The binder, an antibody Fv, covers a surface of helices, strands and a loop on an HTH hxlR-type domain-containing protein from Acidiplasma.

Target sequence: MESDKRFQELINQINGKWDLIIVNMLKTGEFHFNELLKNINGITPKALSDSLKKLLAHGIIQKDIKNINPVNIVYKLTEKGNALINPINSLVNWQIQCDKKR

Starting Fv: VH: QVQLVQSGAEVKKPGSSVKVSCKASGGIISYYVISWVRQAPGQGLEWMGWIVNILGLQNYAQKFQGRVIITADESSNTAYMELNSLKSEDTAVYYCAKLYSPDPENYDILSGNGLDIWGQGTMVTVSS VL: DIVLTQTPLSLPVSLGDQASISCRSSQSVVASNGDTLLHWYLQKPGQSPKLLIYKVSNRFSGVPDRFSGSGSGTDFTLKISRVEAEDLGVYFCSQVGEYLTHTFGAGTKLELK

Structure prediction before any mutation:
Amino acid sequence: MESDKRFQELINQINGKWDLIIVNMLKTGEFHFNELLKNINGITPKALSDSLKKLLAHGIIQKDIKNINPVNIVYKLTEKGNALINPINSLVNWQIQCDKKR
Amino acid sequence: QVQLVQSGAEVKKPGSSVKVSCKASGGIISYYVISWVRQAPGQGLEWMGWIVNILGLQNYAQKFQGRVIITADESSNTAYMELNSLKSEDTAVYYCAKLYSPDPENYDILSGNGLDIWGQGTMVTVSS
Amino acid sequence: DIVLTQTPLSLPVSLGDQASISCRSSQSVVASNGDTLLHWYLQKPGQSPKLLIYKVSNRFSGVPDRFSGSGSGTDFTLKISRVEAEDLGVYFCSQVGEYLTHTFGAGTKLELK
Repeated sequence: MESDKRFQELINQINGKWDLIIVNMLKTGEFHFNELLKNINGITPKALSDSLKKLLAHGIIQKDIKNINPVNIVYKLTEKGNALINPINSLVNWQIQCDKKR
Repeated sequence: QVQLVQSGAEVKKPGSSVKVSCKASGGIISYYVISWVRQAPGQGLEWMGWIVNILGLQNYAQKFQGRVIITADESSNTAYMELNSLKSEDTAVYYCAKLYSPDPENYDILSGNGLDIWGQGTMVTVSS
Repeated sequence: DIVLTQTPLSLPVSLGDQASISCRSSQSVVASNGDTLLHWYLQKPGQSPKLLIYKVSNRFSGVPDRFSGSGSGTDFTLKISRVEAEDLGVYFCSQVGEYLTHTFGAGTKLELK
């Protein structure tokens, strides 16, 4: 089905365990690699690197060069990445509604 | 106790290419800034470029731009330096070296400290 | 481009002498965060270079306290208070600049008289 194919294409961009967690973290601003590593509980450097490479490749995040001496690189959301925040909030709201029935 | 072990000596003809390997033990090479530095016989040290694979970043000295390719392979825990279009003046010992990171809580892994761990060097001889 | 000029190029000594090696930079080596990114290495014959001093004056782990670094601006000095046989070899200063580029001085050979 065409709708199933488009959903699969969407999921291929963000289906990793850490992909949306990273996007959600970046809604508050820009972060260094090691800041993301420290602030995302349970993530390994490899898992973080793989997620960041994937998100970069799909244009969801970008590297921003803050300084060239010393070199200072941060990650931030692109316009496409910022557009994911409302869908993420909808998923969080769904979870909150489920918890209210308790 | 990180160690860097390089591939063996090579003899090459002008116009050919060489690919030197640098395998890490006691650490994961993708987490380090790995520089390549060469030393012609009886001469000083010359920086060629670096890679930090975990960040997907590399940089090359202007002199070598277009001739050098620096890569890393995570599965083999090995960095590589490939130098193309070899000339006799490329005869040198080639070193890989790791950037020193003294603070494990440092959020900027590209700090400008010195090179604390060096491979043993790989002699590349370019002769007609 | 930054040029590092080392003097002297050869420094003959007797064991127990004090030794002093100069490194002059053609430009400031101070990064935007205030760090002065000037380092010193020793290369013994047939060996890889070894880091001695990083960021002007910080002794790397295992480096004896007879080694000291100093300087500011464009003028830097490495001192050895009492030369031992294991200190013989070639000393390089280096700097780190934009985009983590490295430059090395030509070296100073510390050798016996």

The structures and binding effects described here are all computed predictions, not measurements. Numbering is sequential along each chain, rather than by an antibody scheme. Residues marked heavy-chain or light-chain are the binder's, and the rest are the target's.

At the outset, heavy-chain CDR-H2 lies against Phe33, Pro45, Ser49 and Lys63, while CDR-H3 reaches from His32 and Asn34 across to Val71 and Ile73. The light chain holds the stretch from Asn67 to Pro70. Each candidate is built on and compared with the parent sequence, the best design up to that point.

The first candidate combines heavy-chain Ile54Asn, Leu55Tyr and Leu110Phe, and predicted affinity falls sharply. In the parent, heavy-chain Ile54 and Leu55 share Phe33, while heavy-chain Leu110 rests on Val71 and Ile73. Polar asparagine or the larger rings may fit these nonpolar spots poorly, but no reliable pose emerges to check this.

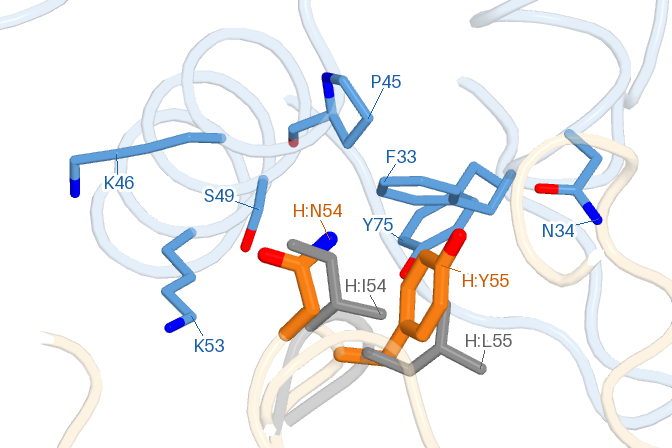
Heavy-chain Leu55Tyr and Ile54Asn laid onto the parent's pose near Phe33, Pro45 and Ser49, with old side chains gray, new ones orange and target residues blue. In every panel, a dashed line is a polar contact in that particular model; some don't hold up in repeat predictions, and the text doesn't count them.

With heavy-chain Asn53His and Gly56Leu plus light-chain Ala31Leu, predicted affinity is much lower. The original residues graze Ser49 and Lys53, graze Lys63, and pack against Asn69, respectively. Every replacement is larger, so crowding is plausible, though the candidate's placement is too uncertain to tell.

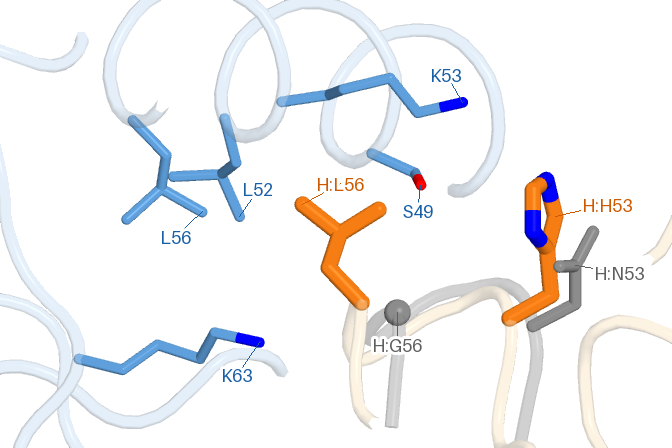
Heavy-chain Gly56Leu and Asn53His near Ser49, Lys53 and Lys63.

Light-chain Leu37Tyr leaves predicted affinity essentially unchanged. The CDR-L1 leucine only brushes Asn69, whereas tyrosine packs against Pro70. Meanwhile heavy-chain Tyr107 loses its hydrogen bond and packing with Lys38, perhaps cancelling the gain. The parent sequence stays.

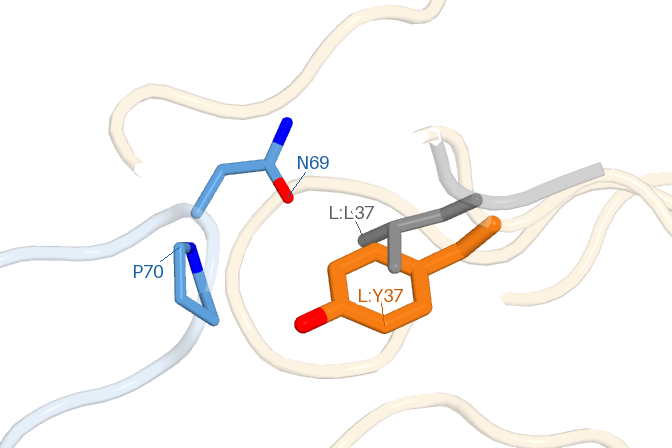
Light-chain Leu37Tyr beside Asn69 and Pro70.

Heavy-chain Ile54Leu and Tyr107Phe, together with light-chain Leu38Met, increase predicted affinity greatly. Heavy-chain Leu54 keeps isoleucine's contacts with Phe33, Pro45 and Ser49, and light-chain position 38 has no lasting target contact before or after. The visible change is in CDR-H3. Heavy-chain Tyr107 lies along His32, Asn34, Glu35 and Lys38, hydrogen bonding to the lysine. Phenylalanine instead settles against Phe33, Asn34, Leu37 and Pro45, with a backbone hydrogen bond to Asn34. Losing the hydroxyl may suit this greasier site, but no substitution is tested alone. All three enter the parent sequence.

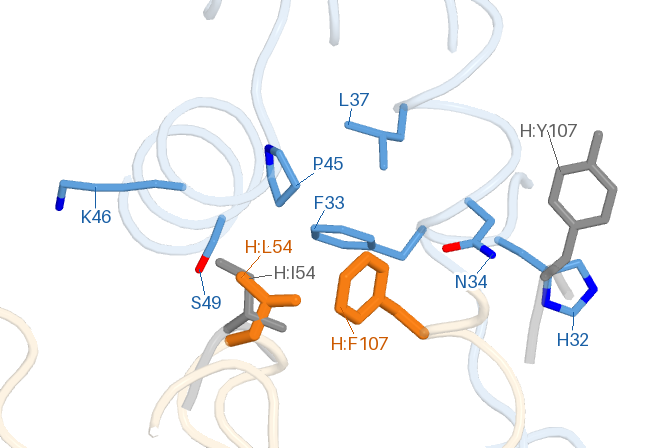
Heavy-chain Ile54Leu and Tyr107Phe around Phe33, Asn34, Leu37 and Pro45.

Next come heavy-chain Phe107Tyr and light-chain Glu98Asn and Tyr99Lys, with about the same predicted affinity. The pose, however, is different. Heavy-chain Tyr107 sits on Val92 and Ile96, away from the Phe33 patch. Both light-chain positions leave Ile68: light-chain Asn98 bonds to the backbone of Glu30, while light-chain Lys99 meets Thr28 and Phe31 and forms a salt bridge with Glu35. This says little about their fit at the original site, and the parent is retained.

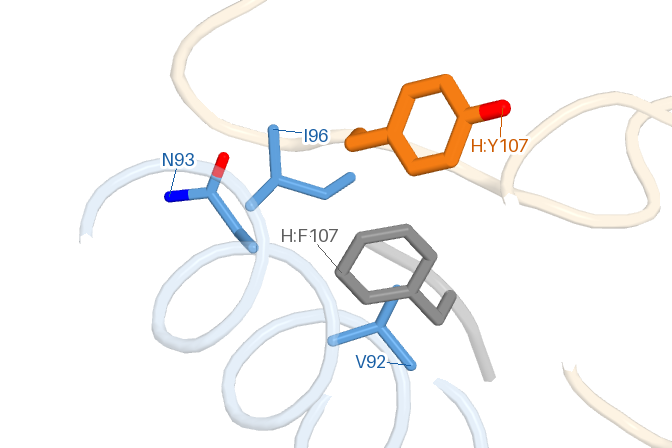
Heavy-chain Phe107Tyr near Val92, Asn93 and Ile96, with the parent laid onto the candidate's pose.

Introducing heavy-chain Leu54Ile, Leu57Ile and Asn106Leu decreases predicted affinity steeply. Heavy-chain position 54 keeps its contacts, but heavy-chain Ile57 only skims Lys63 and Ile73, where leucine packs. Heavy-chain Leu106 cannot supply asparagine's side-chain hydrogen bonding, and the bond to Asn34 disappears. Either loss could contribute.

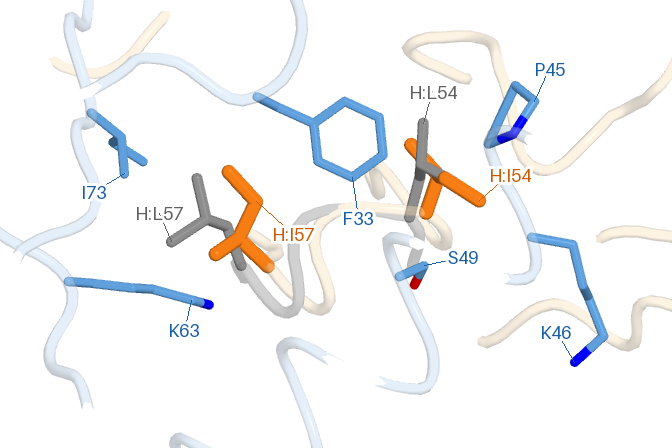
Heavy-chain Leu54Ile and Leu57Ile with Phe33, Pro45, Lys63 and Ile73.

Predicted affinity increases with light-chain Leu100Ile. Leucine hardly reaches Val71, while isoleucine, branching closer to the backbone, packs against it. Light-chain Tyr99 also gains Val71, and heavy-chain Ile109 gains Asn72. A snugger fit around this loop apparently outweighs heavy-chain Phe107 losing Leu37 and its backbone bond to Asn34. This candidate becomes the parent sequence.

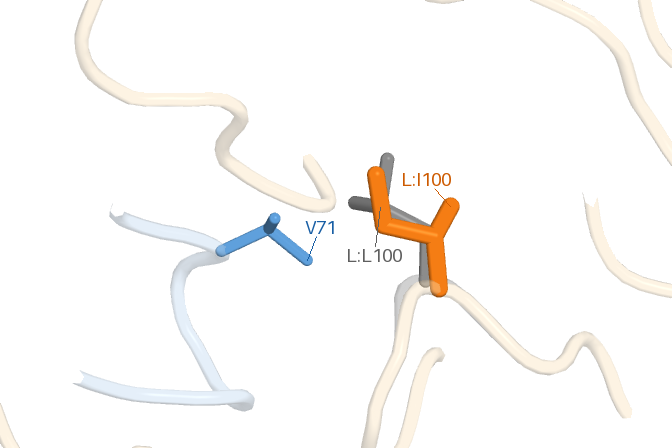
Light-chain Leu100Ile beside Val71.

Heavy-chain Leu55Ala and Leu57Trp with light-chain Tyr99Leu give a far lower predicted affinity. The parent's leucines cover Phe33 and Lys63, and its CDR-L3 tyrosine spans Ile65, Ile68 and Val71. The candidate shrinks two of these side chains and enlarges the other, but without a dependable pose the cause remains open.

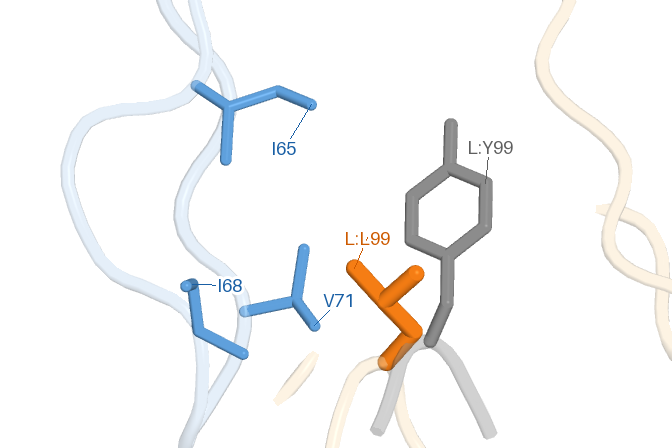
Light-chain Tyr99Leu with Ile65, Ile68 and Val71.

For heavy-chain Leu55Tyr and Asp108Glu plus light-chain Leu37Phe, predicted affinity drops heavily. Heavy-chain Tyr55 preserves leucine's contacts, and light-chain Phe37 improves on a glancing contact with Asn69. However, heavy-chain Asp108 nestles against His32 and Asn34 and hydrogen bonds to the backbone of Phe33 and Asn34, whereas glutamate scarcely meets Asn34. Its extra methylene probably misplaces the carboxylate. Heavy-chain Gly56 and Leu57 also lose contacts with Lys63, and heavy-chain Glu105 its bond to Asn34, so the blame may be shared. Extra packing by heavy-chain Phe107 does not compensate.

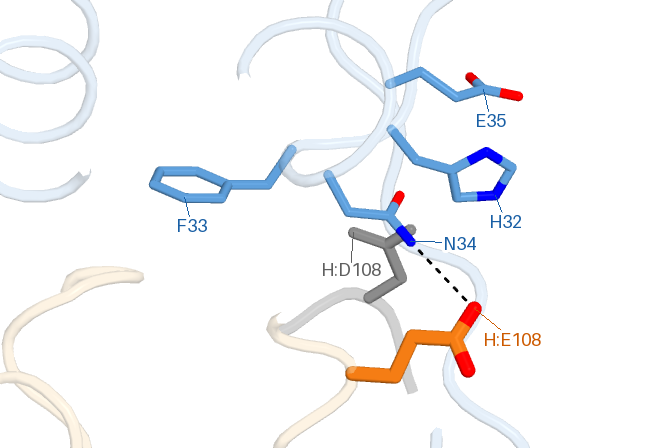
Heavy-chain Asp108Glu beside His32, Phe33 and Asn34.

Heavy-chain Asn53Tyr alone makes predicted affinity much lower. Tyrosine retains the backbone hydrogen bond to Lys53 and adds packing against it. Elsewhere, heavy-chain Phe107 regains Leu37 and its bond to Asn34, while heavy-chain Ile109 loses Asn72. These contacts do not readily explain so large a decrease.

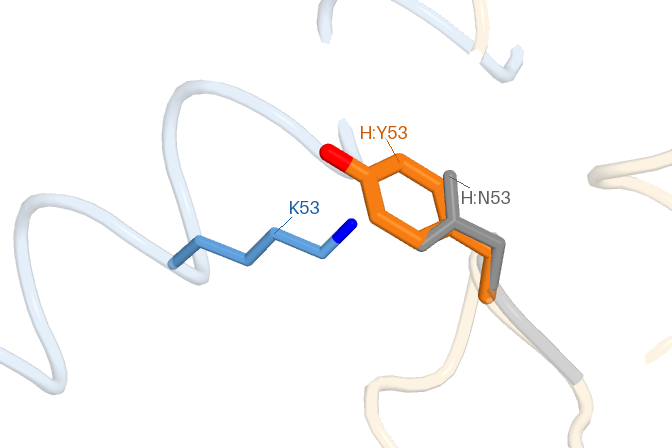
Heavy-chain Asn53Tyr beside Lys53.

Light-chain Tyr99Lys, now by itself, causes a large decrease in predicted affinity. Tyrosine covers Ile65, Ile68 and Val71 and pairs backbone to backbone with Ile68, while the lysine variant cannot be placed with confidence. A flexible, charged side chain is probably ill suited to this hydrophobic patch, consistent with the earlier lysine-bearing candidate docking elsewhere.

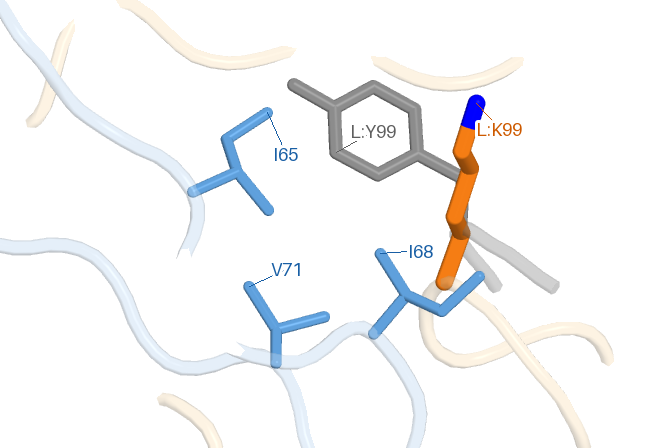
Light-chain Tyr99Lys with Ile65, Ile68 and Val71.

When heavy-chain Phe107Asn and Leu110Phe join light-chain Leu37Thr, predicted affinity is far lower. The candidate removes the ring lying on Phe33 and Asn34, enlarges the leucine that packs and pairs backbones with Val71, and alters a marginal contact with Asn69. Its pose is unresolved, although both candidates carrying heavy-chain Phe110 fare badly, which suggests limited room there.

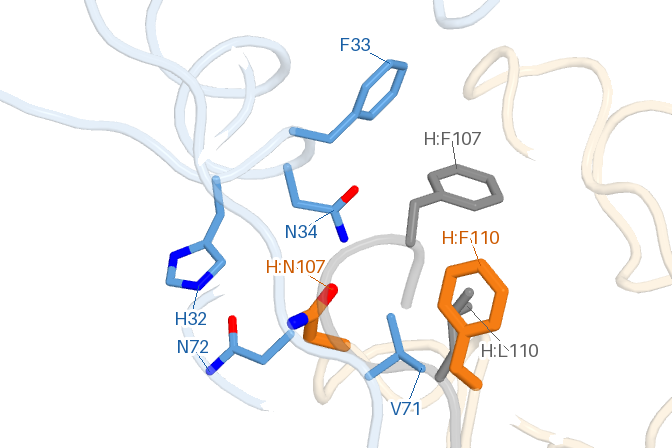
Heavy-chain Phe107Asn and Leu110Phe laid onto the parent's pose near Phe33, Asn34 and Val71.

Combining heavy-chain Glu105Gln with light-chain Val96Gln and Tyr99Thr decreases predicted affinity sharply. In the parent, heavy-chain Glu105 bonds to Asn34 through its backbone, and light-chain Val96 merely brushes Asn69. No convincing pose forms. Threonine's inability to span the Ile65, Ile68 and Val71 patch is a likely factor, though it is not isolated.

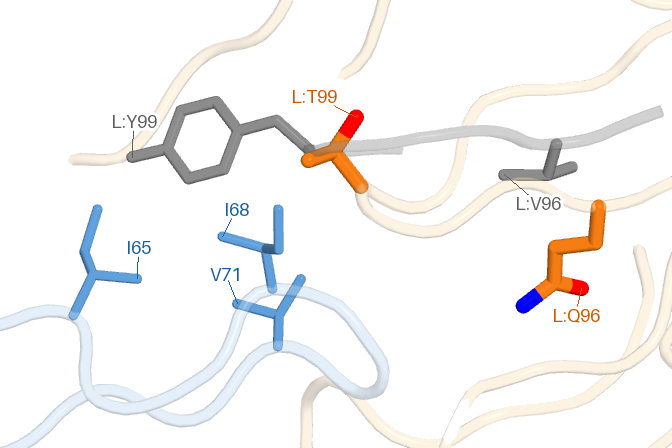
Light-chain Tyr99Thr and Val96Gln near Ile65, Ile68 and Val71.

With heavy-chain Ile109Thr, predicted affinity is higher. Isoleucine packs on Pro70 and Asn72, while threonine keeps Pro70 and hydrogen bonds to Asn72. It has a similar branched shape, with a hydroxyl that seems better matched to a polar neighbor. Heavy-chain Asp108 also gains a backbone bond to Asn72, and heavy-chain Phe107 packs on Pro45. The substitution is kept.

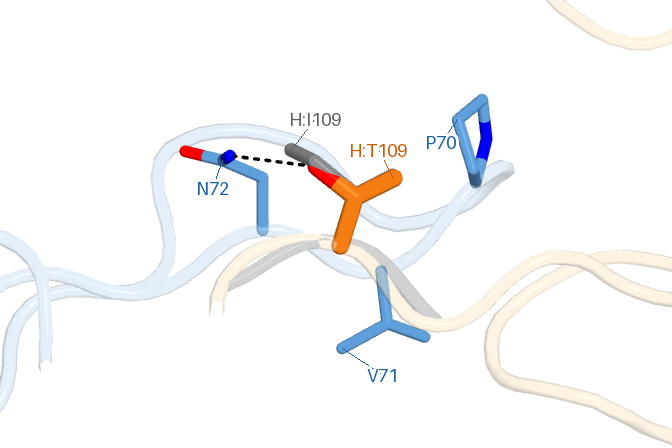
Heavy-chain Ile109Thr with Pro70, Val71 and Asn72.

The best design overall carries heavy-chain Ile54Leu, Tyr107Phe and Ile109Thr and light-chain Leu38Met and Leu100Ile. Its predicted affinity is far higher than that of the starting Fv, and its interface is modelled with confidence.

Final Fv: VH: QVQLVQSGAEVKKPGSSVKVSCKASGGIISYYVISWVRQAPGQGLEWMGWIVNLLGLQNYAQKFQGRVIITADESSNTAYMELNSLKSEDTAVYYCAKLYSPDPENFDTLSGNGLDIWGQGTMVTVSS VL: DIVLTQTPLSLPVSLGDQASISCRSSQSVVASNGDTLMHWYLQKPGQSPKLLIYKVSNRFSGVPDRFSGSGSGTDFTLKISRVEAEDLGVYFCSQVGEYITHTFGAGTKLELK

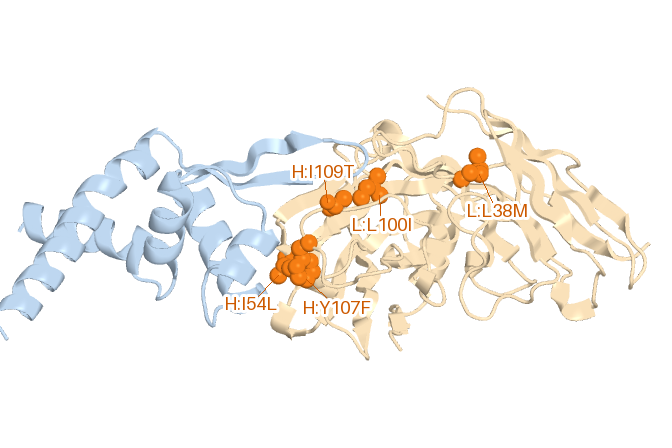
The final complex, with the target pale blue, the binder pale orange and side chains that differ from the start as orange spheres.

The predictions favor a binder that covers two hydrophobic patches. Phe33 and Pro45 are served by leucines at heavy-chain 54 and 55 and phenylalanine at heavy-chain 107, with heavy-chain Leu57 nearby on Lys63 and Ile73. The patch of Ile65, Ile68 and Val71 takes tyrosine at light-chain 99, supported by light-chain Ile100 and heavy-chain Leu110. Between the patches, short polar side chains are preferred: heavy-chain Asp108 for the backbone of Phe33 and Asn34, and heavy-chain Thr109 for Asn72. Light-chain Ser32's hydrogen bonds to Asn67 and Asn69 and heavy-chain Glu74's salt bridge with Lys46 persist, though neither position is varied.

The predictions argue most directly against lysine at light-chain 99 and tyrosine at heavy-chain 53. From combined substitutions, they more tentatively discourage lengthening heavy-chain Asp108, enlarging heavy-chain Gly56 or Leu110, and putting polar residues on either hydrophobic patch.